How does a small binder settle onto a surface where opposite charges sit among aromatic and aliphatic side chains? Each buried polar group gives up its water and needs a partner in return, while the greasy parts need a matching shape. That was the problem posed by this site on a GyrI-like domain-containing protein from Sporosarcina.

Target sequence: MEPIQLREMEKIRVIGFTVTDSLRNIIEKGFVRDMHNTIKDRMSELESRTGNGVYLIQIYPTDEAFTPDLPYENIVGVGVSNDQHIPEGMMEYTIPAGRYAHFLHQGPESNIHQTYDGITEWLRNQYCDPSREIDIEYWDDRYKGESEDSEIDLYVPLRK

The binder was a nanobody (VHH), starting from: QVQLQESGGGLVQAGGSLRLSCTASGRTSSLYNIGWFRQAPGKEREFVATVLIPKSAPDYADSVKGRFTISRDNAKNTVYLQMNSLKPEDTAVYYCAASEGVKMSRTEEVDYWGQGTQVTVSS

Backbone model:
Amino acid sequence: MEPIQLREMEKIRVIGFTVTDSLRNIIEKGFVRDMHNTIKDRMSELESRTGNGVYLIQIYPTDEAFTPDLPYENIVGVGVSNDQHIPEGMMEYTIPAGRYAHFLHQGPESNIHQTYDGITEWLRNQYCDPSREIDIEYWDDRYKGESEDSEIDLYVPLRK
Amino acid sequence: QVQLQESGGGLVQAGGSLRLSCTASGRTSSLYNIGWFRQAPGKEREFVATVLIPKSAPDYADSVKGRFTISRDNAKNTVYLQMNSLKPEDTAVYYCAASEGVKMSRTEEVDYWGQGTQVTVSS
Repeated sequence: MEPIQLREMEKIRVIGFTVTDSLRNIIEKGFVRDMHNTIKDRMSELESRTGNGVYLIQIYPTDEAFTPDLPYENIVGVGVSNDQHIPEGMMEYTIPAGRYAHFLHQGPESNIHQTYDGITEWLRNQYCDPSREIDIEYWDDRYKGESEDSEIDLYVPLRK
Repeated sequence: QVQLQESGGGLVQAGGSLRLSCTASGRTSSLYNIGWFRQAPGKEREFVATVLIPKSAPDYADSVKGRFTISRDNAKNTVYLQMNSLKPEDTAVYYCAASEGVKMSRTEEVDYWGQGTQVTVSS
């Protein structure tokens, strides 16, 4: 799998919700799905949004191998300008400025692991080590569930 | 609704390597786990390794960590078990296993079984 673009990106301020838990618990208990629903219900509280989509930001521990039971941080939120106040119960995170590889997941959401496997293989070919501290998903009106026409953006940091 | 077919078993000397394959067919989009169990003669079937979908996160039994590696080839709907530094204690029938649940470390959590492939490690 090849990235559709390599990008130099400015930092992105994101306001939303966070959970730290294992992949197994996130799937079983629906934490990320619930945060997506909550941010959509409260989107009107964020008047200084910079786009219409929702970010999922996955932040990995750097000192442990990734397993189904390893806790990692998951942030679901929307991009905002610097003057946006943080509503009650929400938090902020800034996606670092830097170079990113932009991949497109095309097709059913349930197949997204195929895109992640492709990203991992591409990184292995570039650097021999596919590890990274962060994965970013961007979900907008191109997302269509299990449709073959559904699209989700994925961004992974490039090494210098 | 899901069928699992193993291959790659055989006889190998201690310290050697084998690679097992499991190809899944049918309604595979419902699966959260694909992996391997084994059963030595006179023993209960035990967990060896799995990958948890969607991120293909691998998990291993303590007895095989560092020696066995599980991986996927999504284009072929195939899961591999690379077995290195084999010991006589690894002698068993190896079963491909799959589950629609997020846990698969116990036989009760498995929804689909393969027919098994024999691995024999001679000293």

Numbering runs sequentially along each chain and follows no antibody scheme. All structures and outcomes here were computed, with no assay behind any of them. Each design made one replacement in the parent sequence, meaning the best so far.

The first design was K103R, in the binder's CDR3. The starting nanobody had no reliable pose, so Lys103 had no contacts to assign. Predicted affinity increased, and the replacement was kept. Arg103 formed a salt bridge with the target's Glu28 and lay against its Arg24, despite their shared charge. A flat guanidinium can both pair with a carboxylate and stack on another arginine, which may explain its edge over lysine.

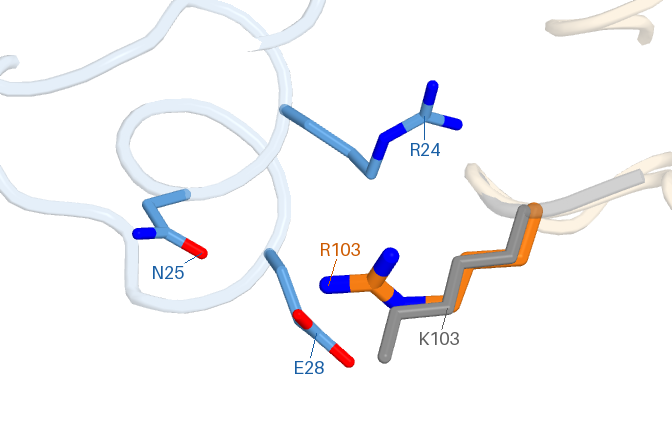
K103R near the target's Arg24, Asn25 and Glu28, with the old side chain gray, the new one orange and target residues blue. The close-ups each come from a single predicted structure, whose polar contacts are dashed; only those that persist from model to model count as bonds in the text.

D59E lengthened an acidic CDR2 residue that paired with the target's Arg24, touched Pro68 and sat near the like-charged Asp69. This design came out ahead in the prediction and became the parent sequence. Glu59 had the same neighbors, while the binder's Pro54 shifted from the target's Ile27 to His113 and Arg103 lost its salt bridge. Extra reach may have eased the pairing with Arg24, but the contacts did not settle the reason.

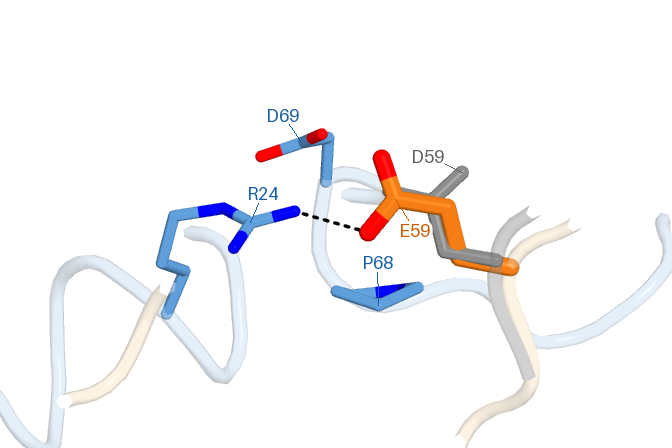
D59E with the target's Arg24, Pro68 and Asp69.

Next came K55R in CDR2. Lys55 lay against the target's Leu23, Tyr60 and Phe66, hydrogen-bonded to Tyr60 and formed a salt bridge with Asp135. Computed binding went down sharply, so lysine stayed. Arg55 added contact with Tyr116 and a hydrogen bond to Gln58, but lost the salt bridge. Enclosing a positive charge without its acidic partner probably cost more than those additions returned.

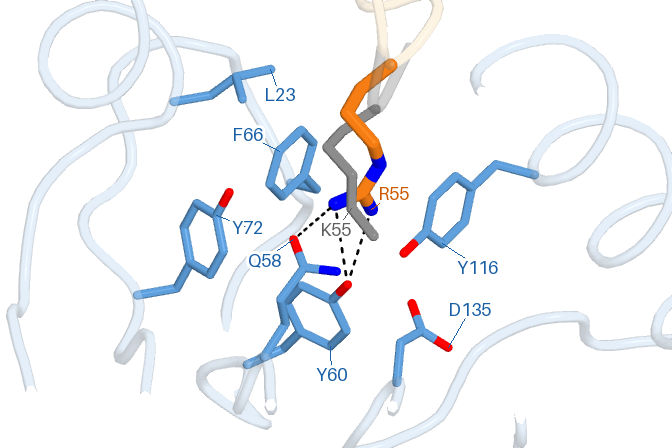
K55R among the target's Leu23, Gln58, Tyr60, Phe66, Tyr116 and Asp135.

The binder's neighboring Ser56, which hydrogen-bonded to the target's Asp117, was replaced in S56I. Predicted affinity was far lower, and the design was dropped. The model could no longer place the nanobody reliably. Isoleucine has no hydroxyl to offer a carboxylate, and its branched bulk may also have been hard to fit.

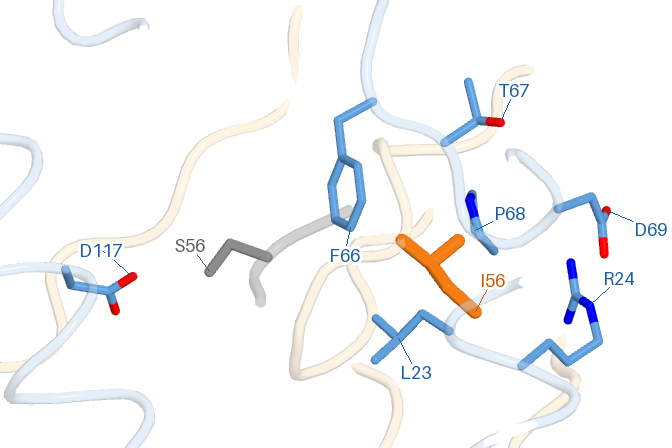
S56I laid onto the parent's pose, with target residues including Leu23, Phe66 and Asp117.

L52F put an aromatic ring in CDR2 where leucine touched the target's Leu23, Arg24, Ile27 and Pro68. Computed binding went up, and Phe52 was carried forward. The ring kept those contacts except Ile27, which the binder's Pro54 took up on leaving His113. Arg103 regained its salt bridge with Glu28, while Lys55 lost touch with Leu23 and the binder's Ala57 with the target's Thr67. A broad, flat face may have suited this patch, though the surrounding adjustments could also have contributed.

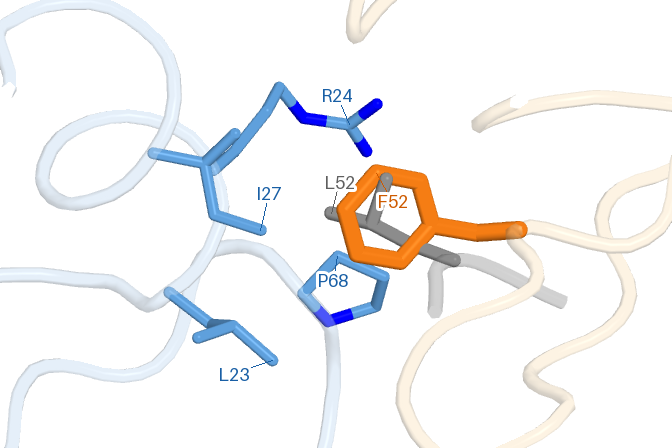
L52F against the target's Leu23, Arg24, Ile27 and Pro68.

In CDR1, Y32S removed a ring that rested on the target's Ile27. The design fell far behind in the prediction and was discarded. Ser32 made no persistent contact with the target. Among other shifts, the binder's Phe52 picked up Ile27, apparently without making up the loss. Tyrosine probably provided nonpolar cover that serine was too short to supply.

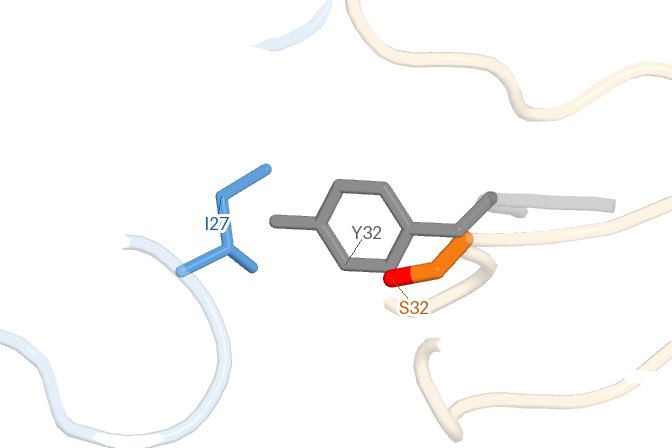
Y32S beside the target's Ile27.

S29G, also in CDR1, removed a side chain that only grazed the target's Ser110 and Asn111. Predicted affinity was essentially unchanged, and the parent sequence stood. Gly29 still brushed Ser110, suggesting that the serine side chain had contributed little.

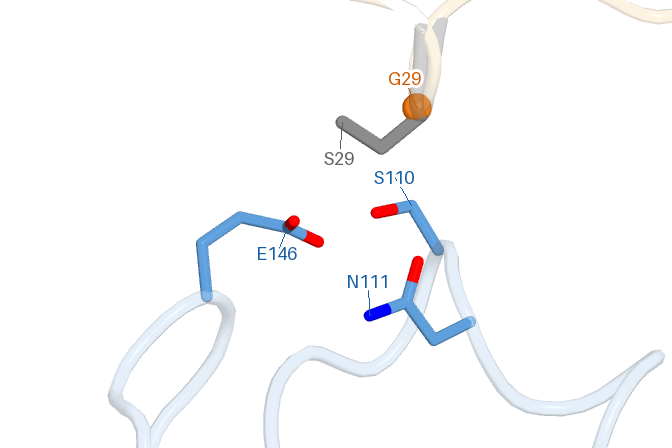
S29G near the target's Ser110, Asn111 and Glu146.

V102Y enlarged a CDR3 residue that nestled against the target's Arg24, Ile27 and Glu28 and made a backbone hydrogen bond to Arg24. Predicted affinity decreased steeply, so valine was retained. Tyr102 kept the hydrogen bond but no longer packed against Arg24, and the binder's Arg103 lost its salt bridge with Glu28. New contacts appeared in CDR2, yet the ring was probably too large to let CDR3 sit as before.

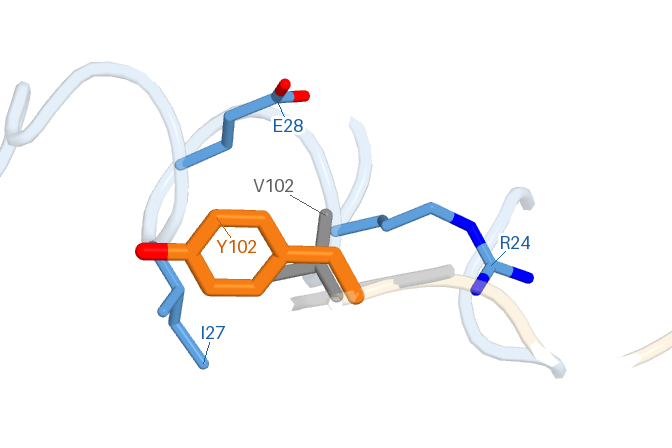
V102Y with the target's Arg24, Ile27 and Glu28.

S29N returned to the binder's serine that skimmed the target's Ser110 and Asn111. Predicted affinity was higher, making this the new parent sequence. Asn29 hydrogen-bonded to Ser110, although the binder's Asn74 lost contact with the target's Asp117. The amide seemed to have the reach to turn a glancing touch into a defined polar interaction.

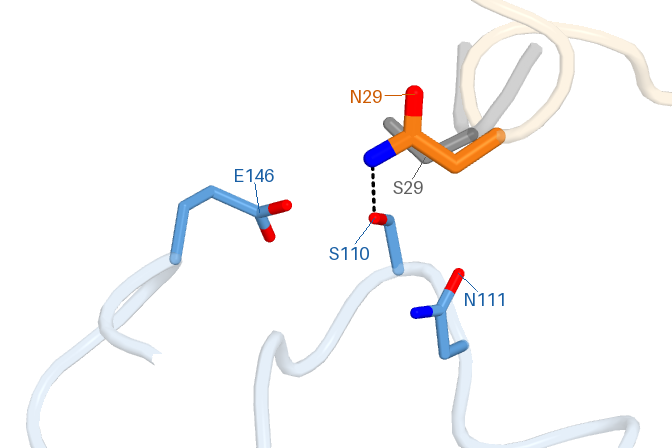
S29N near the target's Ser110, Asn111 and Glu146.

R103Y exchanged the binder's arginine, which lay on the target's Arg24 and paired with Glu28, for a neutral aromatic residue. Computed binding went down, and Arg103 stayed. Tyr103 still rested on Arg24 but could not form the salt bridge. Relieving the like-charge repulsion apparently did not repay the lost attraction to Glu28.

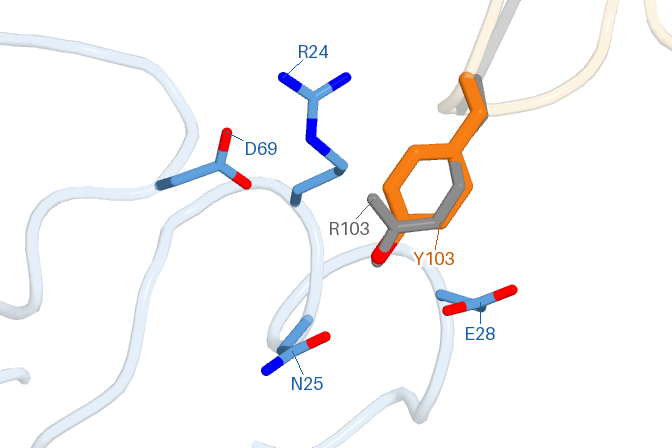
R103Y with the target's Arg24, Asn25, Glu28 and Asp69.

With N29R, a long, charged side chain replaced the binder's amide that hydrogen-bonded to the target's Ser110. This one came out behind in the prediction and was not kept. Arg29 gave up that bond and reached the target's Glu148 for a salt bridge, while the binder's Lys55 regained contact with Leu23. A surface ion pair must compete with water and restrain a flexible chain, so it may have been worth less than the short hydrogen bond.

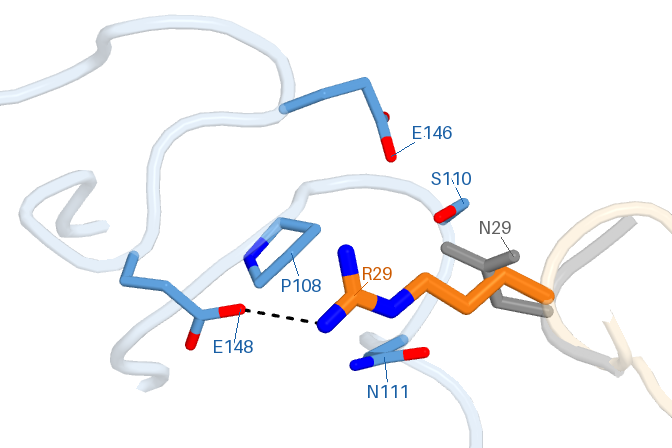
N29R with the target's Ser110, Asn111, Glu146 and Glu148.

E59P removed the binder's carboxylate that paired with the target's Arg24 and lay near Asp69. Predicted affinity dropped a long way, and glutamate remained. No dependable pose emerged. Proline eliminates the charge and also constrains the backbone, so lost pairing, local distortion or both could have been responsible.

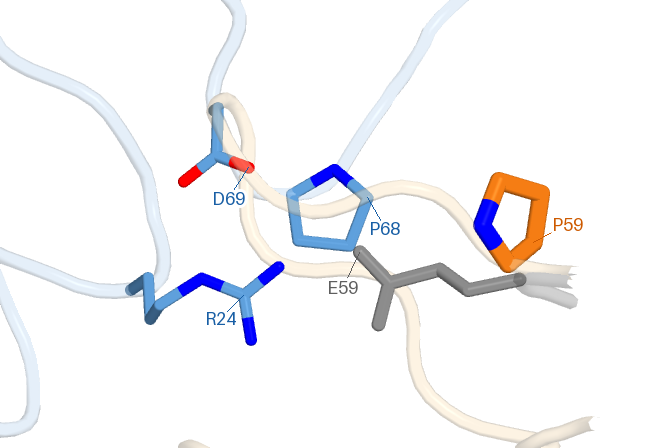
E59P laid onto the parent's pose, with the target's Arg24, Pro68 and Asp69.

P54Q replaced the CDR2 proline resting on the target's Ile27. Computed binding fell heavily, leaving the parent sequence in place. Gln54 still touched Ile27, and the binder's Lys55 moved away from the like-charged Arg132 of the target, so the contacts did not explain the loss. Proline may have been holding the loop in a useful shape.

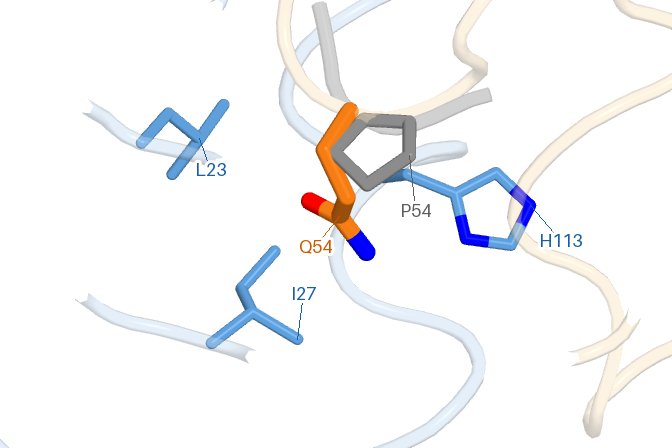
P54Q near the target's Leu23, Ile27 and His113.

I53P introduced a proline one position earlier, where the binder's isoleucine lay against the target's His113. The design finished well behind in the prediction and was set aside. Its placement on the target became uncertain. Losing the isoleucine's packing and putting two prolines in a row may both have disturbed CDR2.

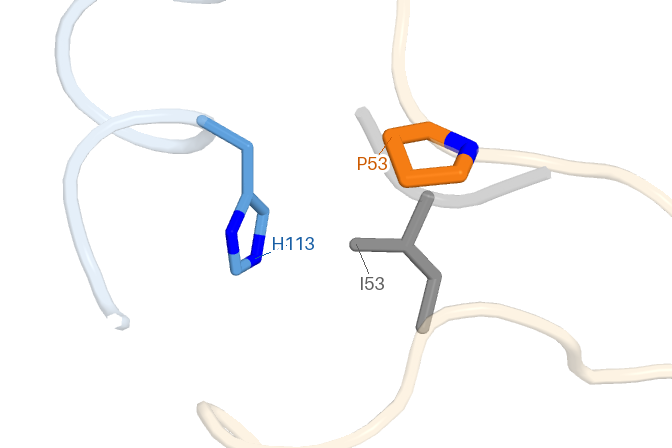
I53P beside the target's His113.

K55R was then made again, in a parent sequence that now carried Phe52 and Asn29. Here Lys55 hydrogen-bonded to the target's Tyr60, touched Phe66 and paired with Asp135, close to Arg132. Predicted affinity increased, and arginine was adopted. Arg55 again added Gln58 and Tyr116, but this time kept the Asp135 salt bridge. The intervening replacements may have seated the loop so that the guanidinium could gain partners without surrendering the acid, though neither was tested separately for this effect.

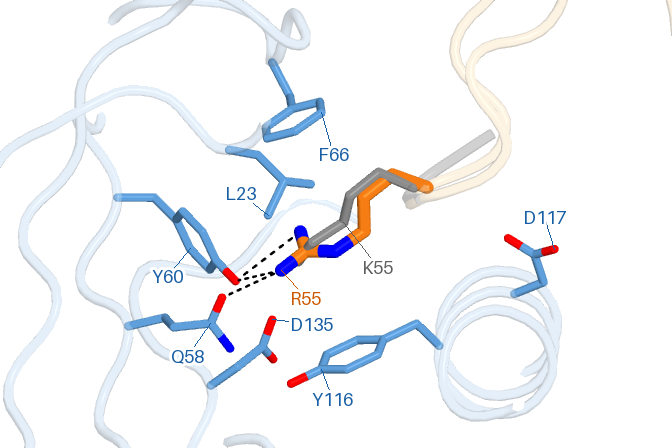
K55R among the target's Gln58, Tyr60, Phe66, Tyr116 and Asp135.

S56T added a methyl group to the binder's serine that hydrogen-bonded to the target's Asp117. Predicted affinity was lower, so serine was kept. Thr56 preserved the bond, but the adjacent Arg55 moved away from Arg132 and lost its salt bridge with Asp135. Together with the isoleucine result, this suggested little room for a branched side chain here.

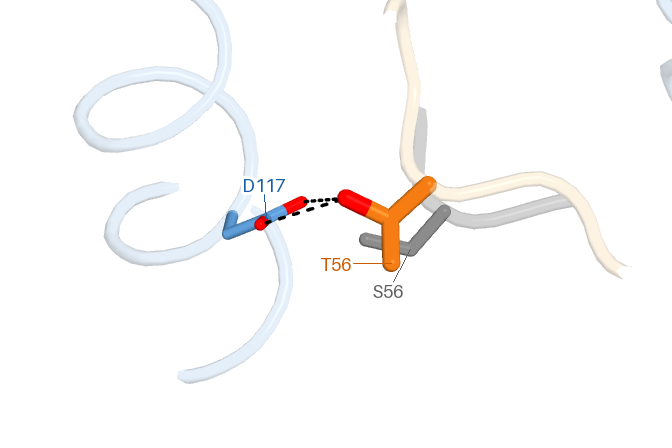
S56T beside the target's Asp117.

The best design combined S29N, L52F, K55R, D59E and K103R. It had a confidently modelled interface and came out far ahead of the start in the prediction.

Final sequence: QVQLQESGGGLVQAGGSLRLSCTASGRTNSLYNIGWFRQAPGKEREFVATVFIPRSAPEYADSVKGRFTISRDNAKNTVYLQMNSLKPEDTAVYYCAASEGVRMSRTEEVDYWGQGTQVTVSS

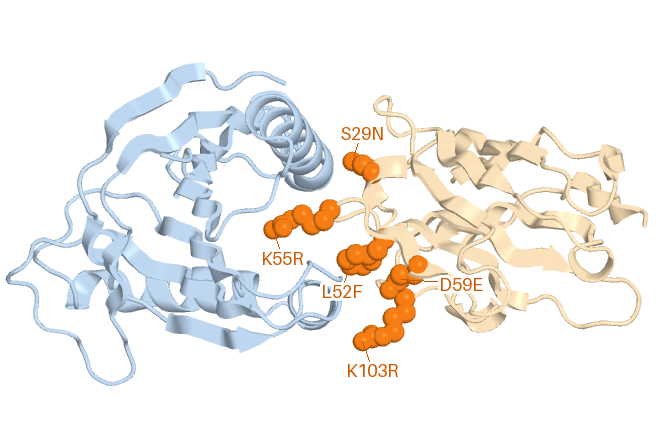
The final complex, with the target pale blue, the binder pale orange and side chains that differ from the start as orange spheres.

The predictions favored an interface centered on the binder's CDR2. Phe52 covered the target's Leu23, Arg24 and Pro68, Ile53 met His113, and Pro54 lay against Leu23, Ile27 and His113. Arginine was preferred at binder position 55, among Gln58, Tyr60, Phe66 and Tyr116, but only in the setting where it also paired with Asp135. Position 56 did best with a small, unbranched hydroxyl side chain for Asp117, and position 59 with glutamate for Arg24.

In the other loops, the predictions favored a short amide at binder position 29 for the target's Ser110, an aromatic ring at 32 over Ile27, a compact valine at 102, and arginine at 103 to reach Glu28. They argued against branching at 56, a large ring at 102, a long cation at 29, proline at 53 or 59, and loss of the proline at 54, the ring at 32 or the charge at 103.